# Designing a minibinder against a bacterial Ala-tRNA(Pro) hydrolase

The surface covered by this 78-residue minibinder centred on a strand of a bacterial Ala-tRNA(Pro) hydrolase, where arginines alternated with phenylalanines beside a short helix and several loops.

Target sequence: MLCDVSAMLAYLDELGIAARTQEHPPVFTVDEAALHTAHMAGGHTKNLFLEDKAGGFWLVTCLDRQVVKINGLSRLLNVPRFRFATPERLVEFLGVEPGSVSPLALVNDKDLRVKVVFDKKMLALAELNFHPLRNTATTTLATSDFLRFVAATGHDPMVVDLDLTLTS

Starting binder: GKKELKEEKEFLREDLKEFKKAIKMAKKEHPKKKKLIKEVEKEKNLLEYLIKNSKSIKELEDVNDNIIIILAAIYKNP

Here is the predicted structure of the unmutated complex.
């Protein structure tokens, strides 16, 4: 059963995670998001949902302005070449529309089918910002609590230096 | 070699089928975005050209990245 926004926020409460959620108009680009969210503390992130050539699925999260080369990423992770994961796959595995992808949607990956990658630079920040399964809000939580949430969903993230995708 | 290059081109041509689906969906759901749709069609045609004319797997890596990035952008901003 897929969690909606309310169920996901209730899951954070059950874990004792202090999170702040702020409403805003829909945002589609990093520059648009900054108009509404620049005052929020913490790092802002972006997400890539990818399929590899062997049929694996990956969620890769990094700071919003970081550059990631996808072919460099596949070499860095020693996995087959990545391809676009369709919106149907995104909804199936994470229960979110394109534009609302976030690691908070990992609560919906009950079968642990999605492999998780975080850039190390975002994890050095005290707080992080993610969409709470919709692109009309942003949820702020401590990075340590975010990692507790990810662990509670059963996922074991790979922490990598995604700048290495630029040279691999 | 030549066999690996041919297989990679065919793989990328399969990914371009998703471009065609995305364009059809955009035309159906957002028919007033004609300028954006035309630009996406131009990008698809350029990618087809690059796949056809590439002489190495290395050249096709950038094509693969562009397919993923542009498709993600299309679906994020319908």
């Amino acid at each position: 059963m897929l969690c909606d926004v309310s169920a996901m926020l209730a899951y954070l409460d059950e874990l004792g995670i202090a999170a702040r959620t702020q409403e805003h108009p829909p945002v589609f680009t990093v520059d648009e998001a900054a108009l509404h969210t620049a005052h929020m503390a913490g790092g802002h992130t972006k997400n890539l949902f990818l399929e590899d050539k062997a049929g694996g699925f990956w969620l890769v999260t990094c700071l919003d302005r970081q550059v990631v080369k996808i072919n460099g990423l596949s070499r860095l992770l020693n996995v087959p070449r990545f391809r676009f994961a369709t919106p149907e796959r995104l909804v199936e595995f994470l229960g979110v529309e394109p534009g609302s992808v976030s690691p908070l949607a990992l609560v919906n990956d009950k079968d642990l089918r999605v492999k998780v990658v975080f850039d190390k630079k975002m994890l050095a920040l005290a707080e992080l910002n993610f969409h709470p399964l919709r692109n009309t809000a942003t949820t702020t939580l401590a990075t340590s609590d975010f990692l507790r949430f990810v662990a509670a969903t059963g996922h074991d993230p790979m922490v990598v230096d995604l700048d290495l995708t630029l040279t691999s | 070699g030549k066999k690996e290059l041919k297989e990679e081109k065919e793989f990328l041509r399969e990914d371009l089928k998703e471009f065609k689906k995305a364009i059809k969906m955009a035309k159906k759901e957002h028919p007033k975005k004609k300028k954006l749709i035309k630009e996406v069609e131009k990008e698809k045609n350029l990618l087809e050209y690059l796949i056809k004319n590439s002489k190495s797997i290395k050249e096709l890596e950038d094509v693969n990245d562009n397919i993923i990035i542009i498709l993600a952008a299309i679906y994020k901003n319908p």

Binder helix 1 initially lay against target K53, R81, R83 and F84, while helix 3 ran from target I70 and N71 past F84 to G99. All structures and binding outcomes here were computed, not measured. Each trial mutated the best binder so far, called the incumbent.

## Trial 1: F11I/E61M

With F11I/E61M, predicted binding was far weaker. Binder F11, in helix 1, had rested against target K53, R81 and R83, while E61, in helix 3, had hydrogen-bonded to target N71 and formed a salt bridge with R75. The mutant could not be placed reliably, and neither mutation could be blamed individually.

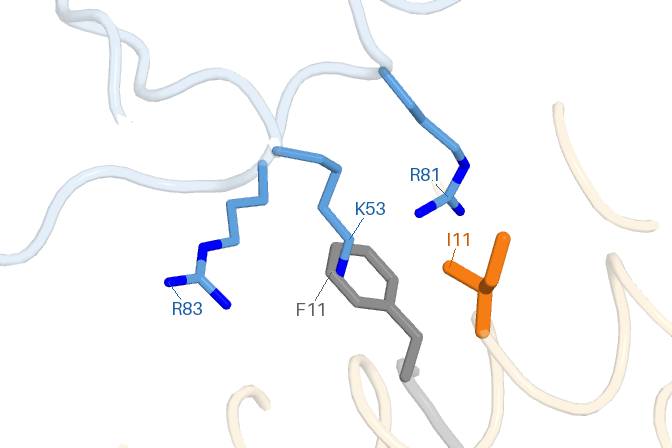
F11I near target K53, R81 and R83, with the old side chain gray, the new one orange and target residues blue. Throughout, dashed lines are the polar contacts of just the one model drawn; the description keeps to bonds found in a majority of the models.

## Trial 2: N64Q

N64Q, in helix 3, ranked far better and became the incumbent. Asparagine had touched target R81 and hydrogen-bonded to the F82 backbone. Glutamine kept that bond and added others to target N71 and R81, probably because its extra methylene extended the amide's reach. The binder also shifted, bringing its F19 against target F84.

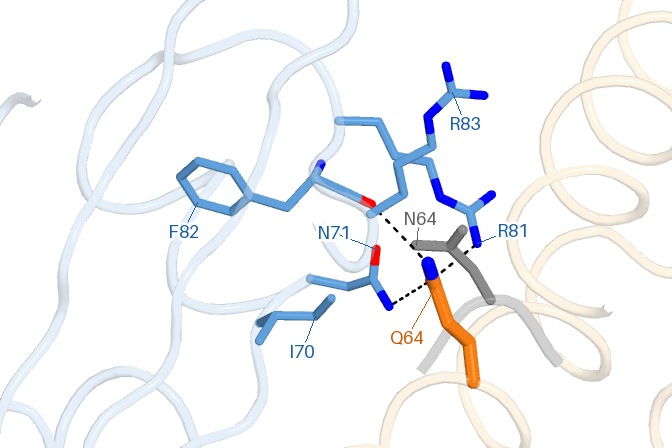
N64Q among target I70, N71, R81, F82 and R83.

## Trial 3: D15E

Computed binding went down sharply with D15E, in helix 1. Both acids touched target R83 and hydrogen-bonded to the F84 backbone, so their own contacts did not explain the drop. The longer side chain may have disturbed its neighbours, since binder F11 lost target F82.

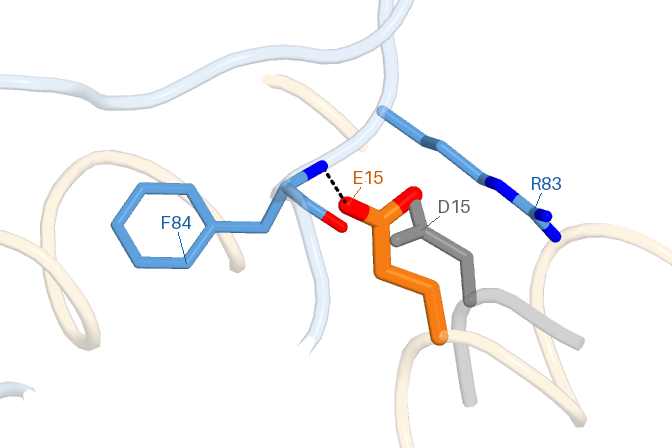
D15E beside target R83 and F84.

## Trial 4: E29K

E29K, also in helix 1, ranked far worse. Neither residue touched the target consistently, yet the binder moved, separating its F11 from target F82 and its F19 from target F84. Any effect of the charge reversal was presumably indirect.

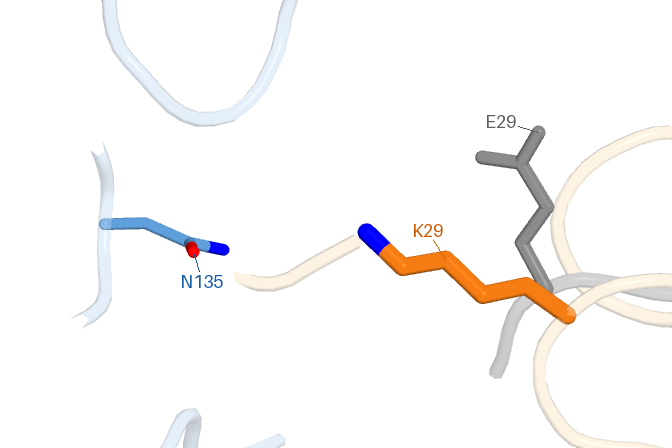
E29K near target N135, with the old binder overlaid on the new pose.

## Trial 5: F19I

Predicted binding was much weaker after F19I. This helix 1 phenylalanine had leaned on target F84, whereas isoleucine found no lasting partner and the pose changed. The ring may have offered a fit that the shorter, branched side chain could not reproduce.

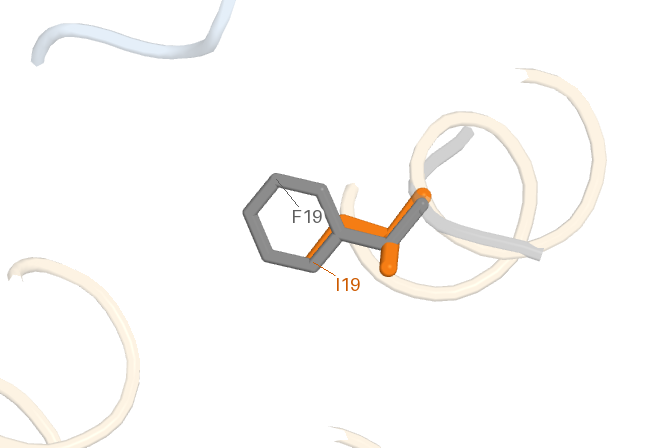
F19I, with the old binder overlaid on the new pose and no target residue close enough to show.

## Trial 6: P78I

P78I, at the binder's C-terminus, was expected to hurt. Proline had contacted target H131 and made a backbone hydrogen bond to H44. Isoleucine only grazed target F28 in a shifted pose, suggesting that proline's rigid ring had helped position the tail.

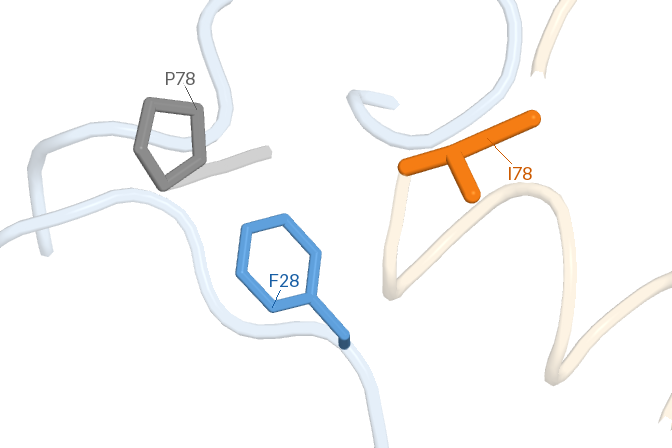
P78I near target F28, with the old binder overlaid on the new pose.

## Trial 7: E8K

With E8K, computed binding went down steeply. The helix 1 glutamate had formed salt bridges with target K53 and R81. Lysine gained a hydrogen bond to target N71 but put positive charge beside R81, which also lost its bond to binder Q64. Exchanging attraction for repulsion was the likely cost.

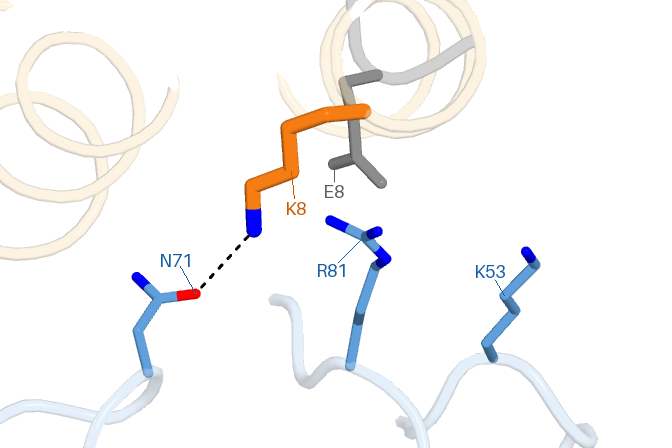
E8K among target K53, N71 and R81.

## Trial 8: D15V

D15V ranked far worse. Valine lacked the carboxylate that aspartate had presented to target R83 and the F84 backbone, and no dependable binding arrangement emerged. Together with D15E, this suggested that the position needed both aspartate's polarity and its short length.

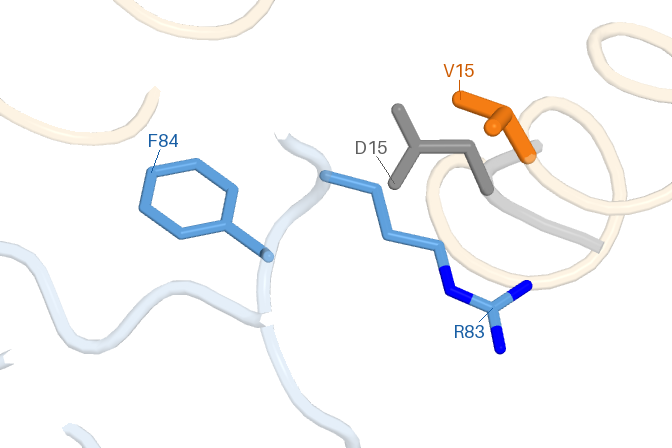
D15V beside target R83 and F84.

## Trial 9: K76Q

K76Q, in helix 3, made predicted binding stronger and joined N64Q in the incumbent. Lysine had touched target K46 and formed a salt bridge with target D64. In a shifted pose, glutamine nestled against target F49, L90 and V101, hydrogen-bonding to the F49 backbone, while its own backbone bonded to that of V101. A neutral amide probably suited this hydrophobic niche because it could satisfy a backbone group without burying a charge. Binder D15 also regained a salt bridge with target R83.

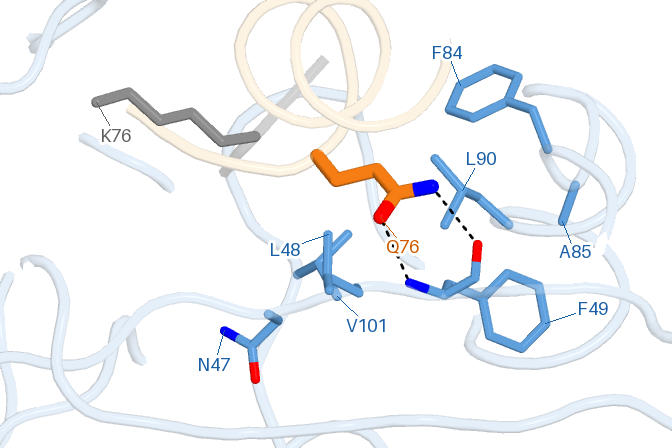
K76Q near target F49, L90 and V101, with the old binder overlaid on the new pose.

## Trial 10: G1S

G1S left computed binding essentially unchanged, and the incumbent stayed. Neither residue at the binder's N-terminus made a persistent target contact.

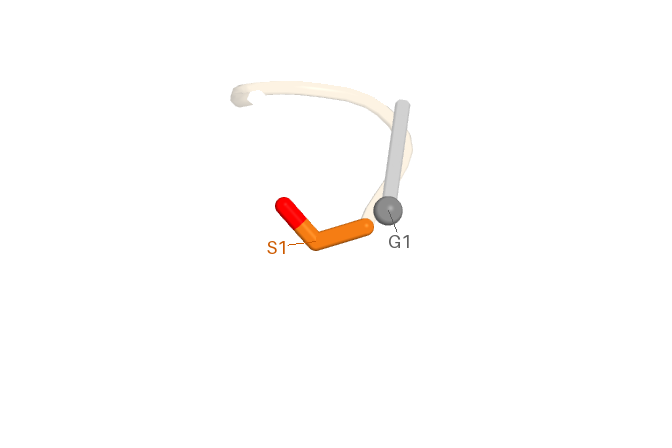
G1S, with no target residue close enough to show.

## Trial 11: F19W

F19W was expected to hurt. In the incumbent's pose, binder F19 only brushed target F84, and tryptophan did no more. Binder Q76 gained contact with that ring, so the contacts left the decline unexplained.

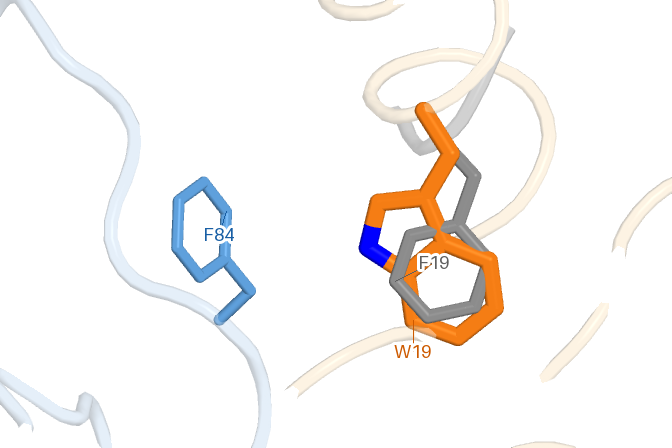
F19W beside target F84.

## Trial 12: A72P

A72P ranked worse. Alanine had lightly touched target N47, L48 and F84, and proline pressed more closely against the last two. However, proline lacks the backbone NH that a helix needs and may have distorted helix 3: binder D65 lost its packing against target I70, and binder I68 lost target R83.

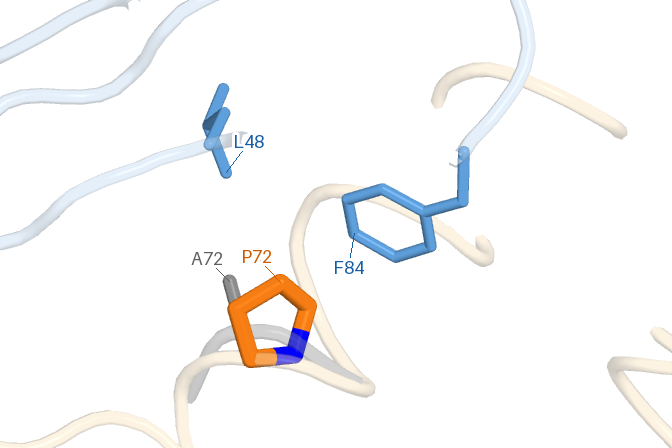
A72P near target L48 and F84, with the old binder overlaid on the new pose.

## Trial 13: A22L/Y75F

Computed binding went up with A22L/Y75F, and both mutations entered the incumbent. In helix 1, alanine had made no stable contact, whereas leucine reached target F84 and P87. In helix 3, phenylalanine preserved tyrosine's contacts with those residues and its backbone hydrogen bond to target G99. Fuller hydrophobic coverage plausibly helped, although neither mutation was tested alone.

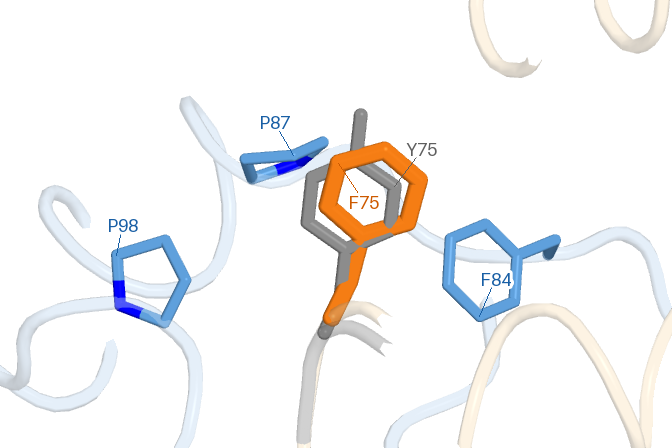
Y75F beside target F84, P87 and P98.

## Trial 14: I68V

I68V, in helix 3, ranked about level with the incumbent and was not kept. Valine still met target I70 and F84 but lost isoleucine's contact with R83, and binder Q64 lost its bond to target R81. The retained hydrophobic contacts were apparently enough.

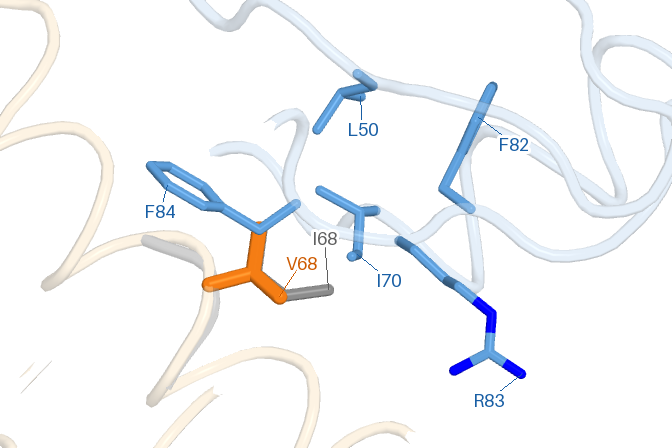
I68V among target L50, I70, F82, R83 and F84.

## Trial 15: F11I/L71F

Predicted binding was weaker with F11I/L71F. Binder F11 had spanned target K53, R81 and R83, with a backbone hydrogen bond to R83, but isoleucine retained only R81. In helix 3, binder residue 71 touched target F84 before and after. An aromatic face can lie favorably against cationic side chains, making the loss of F11 a plausible cause, but F11I was never isolated.

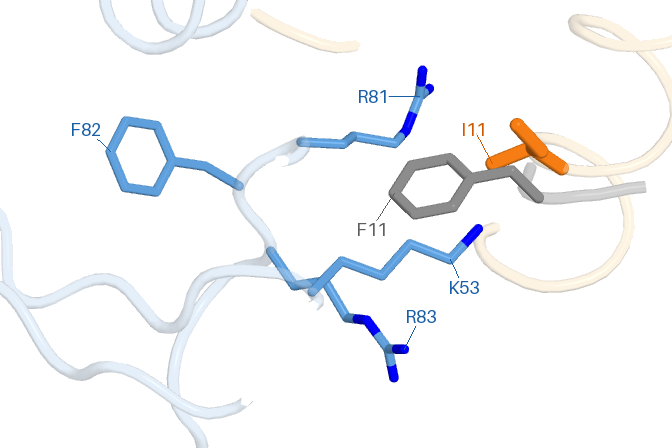
F11I near target K53, R81, F82 and R83.

## Trial 16: P78L

P78L ranked worse. The binder's terminal proline had sat against target V27, H131 and N135, while leucine lay against F28 and T29 instead. As with isoleucine, a more flexible hydrophobic residue seemed unable to hold the tail in place.

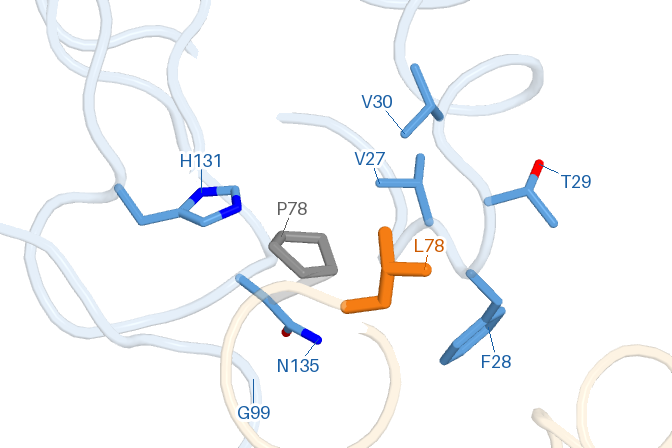
P78L among target V27, F28, T29, H131 and N135.

## The final design: A22L/N64Q/Y75F/K76Q

The incumbent from trial 13 was the best overall. It ranked far better than the start, and its interface was predicted with confidence.

Final binder: GKKELKEEKEFLREDLKEFKKLIKMAKKEHPKKKKLIKEVEKEKNLLEYLIKNSKSIKELEDVQDNIIIILAAIFQNP

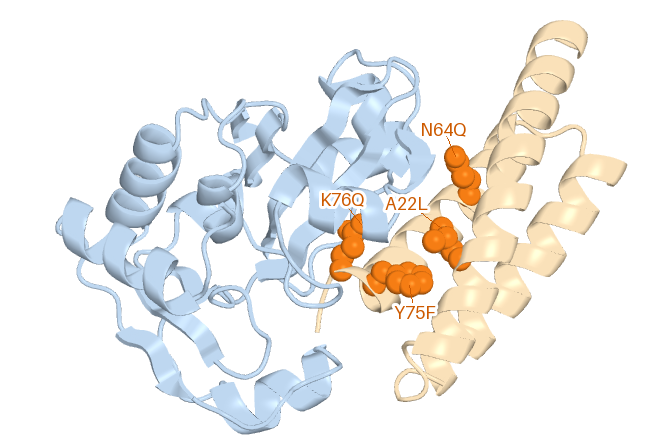
The final complex, with the target pale blue, the binder pale orange and mutated side chains as orange spheres.

## What the predictions favored on this target

Against the target's basic K53, R81 and R83, the predictions favored an acid at binder position 8, aspartate specifically at 15, and probably an aromatic ring at 11. Around target I70, N71 and R75, binder E61 and D65 supplied polar contacts, while glutamine at 64 linked target N71, R81 and the F82 backbone.

Target F84 and P87 were best covered by hydrophobic side chains, with binder L22 and F75 meeting both, and L71 and either isoleucine or valine at 68 meeting F84. The niche at target F49, L90 and V101 favored neutral glutamine over lysine at binder position 76, and the loops beyond favored proline at 78.

The modelled results argued against lysine at binder positions 8 or 29, proline at 72 within helix 3, and replacing binder F19 with isoleucine or tryptophan.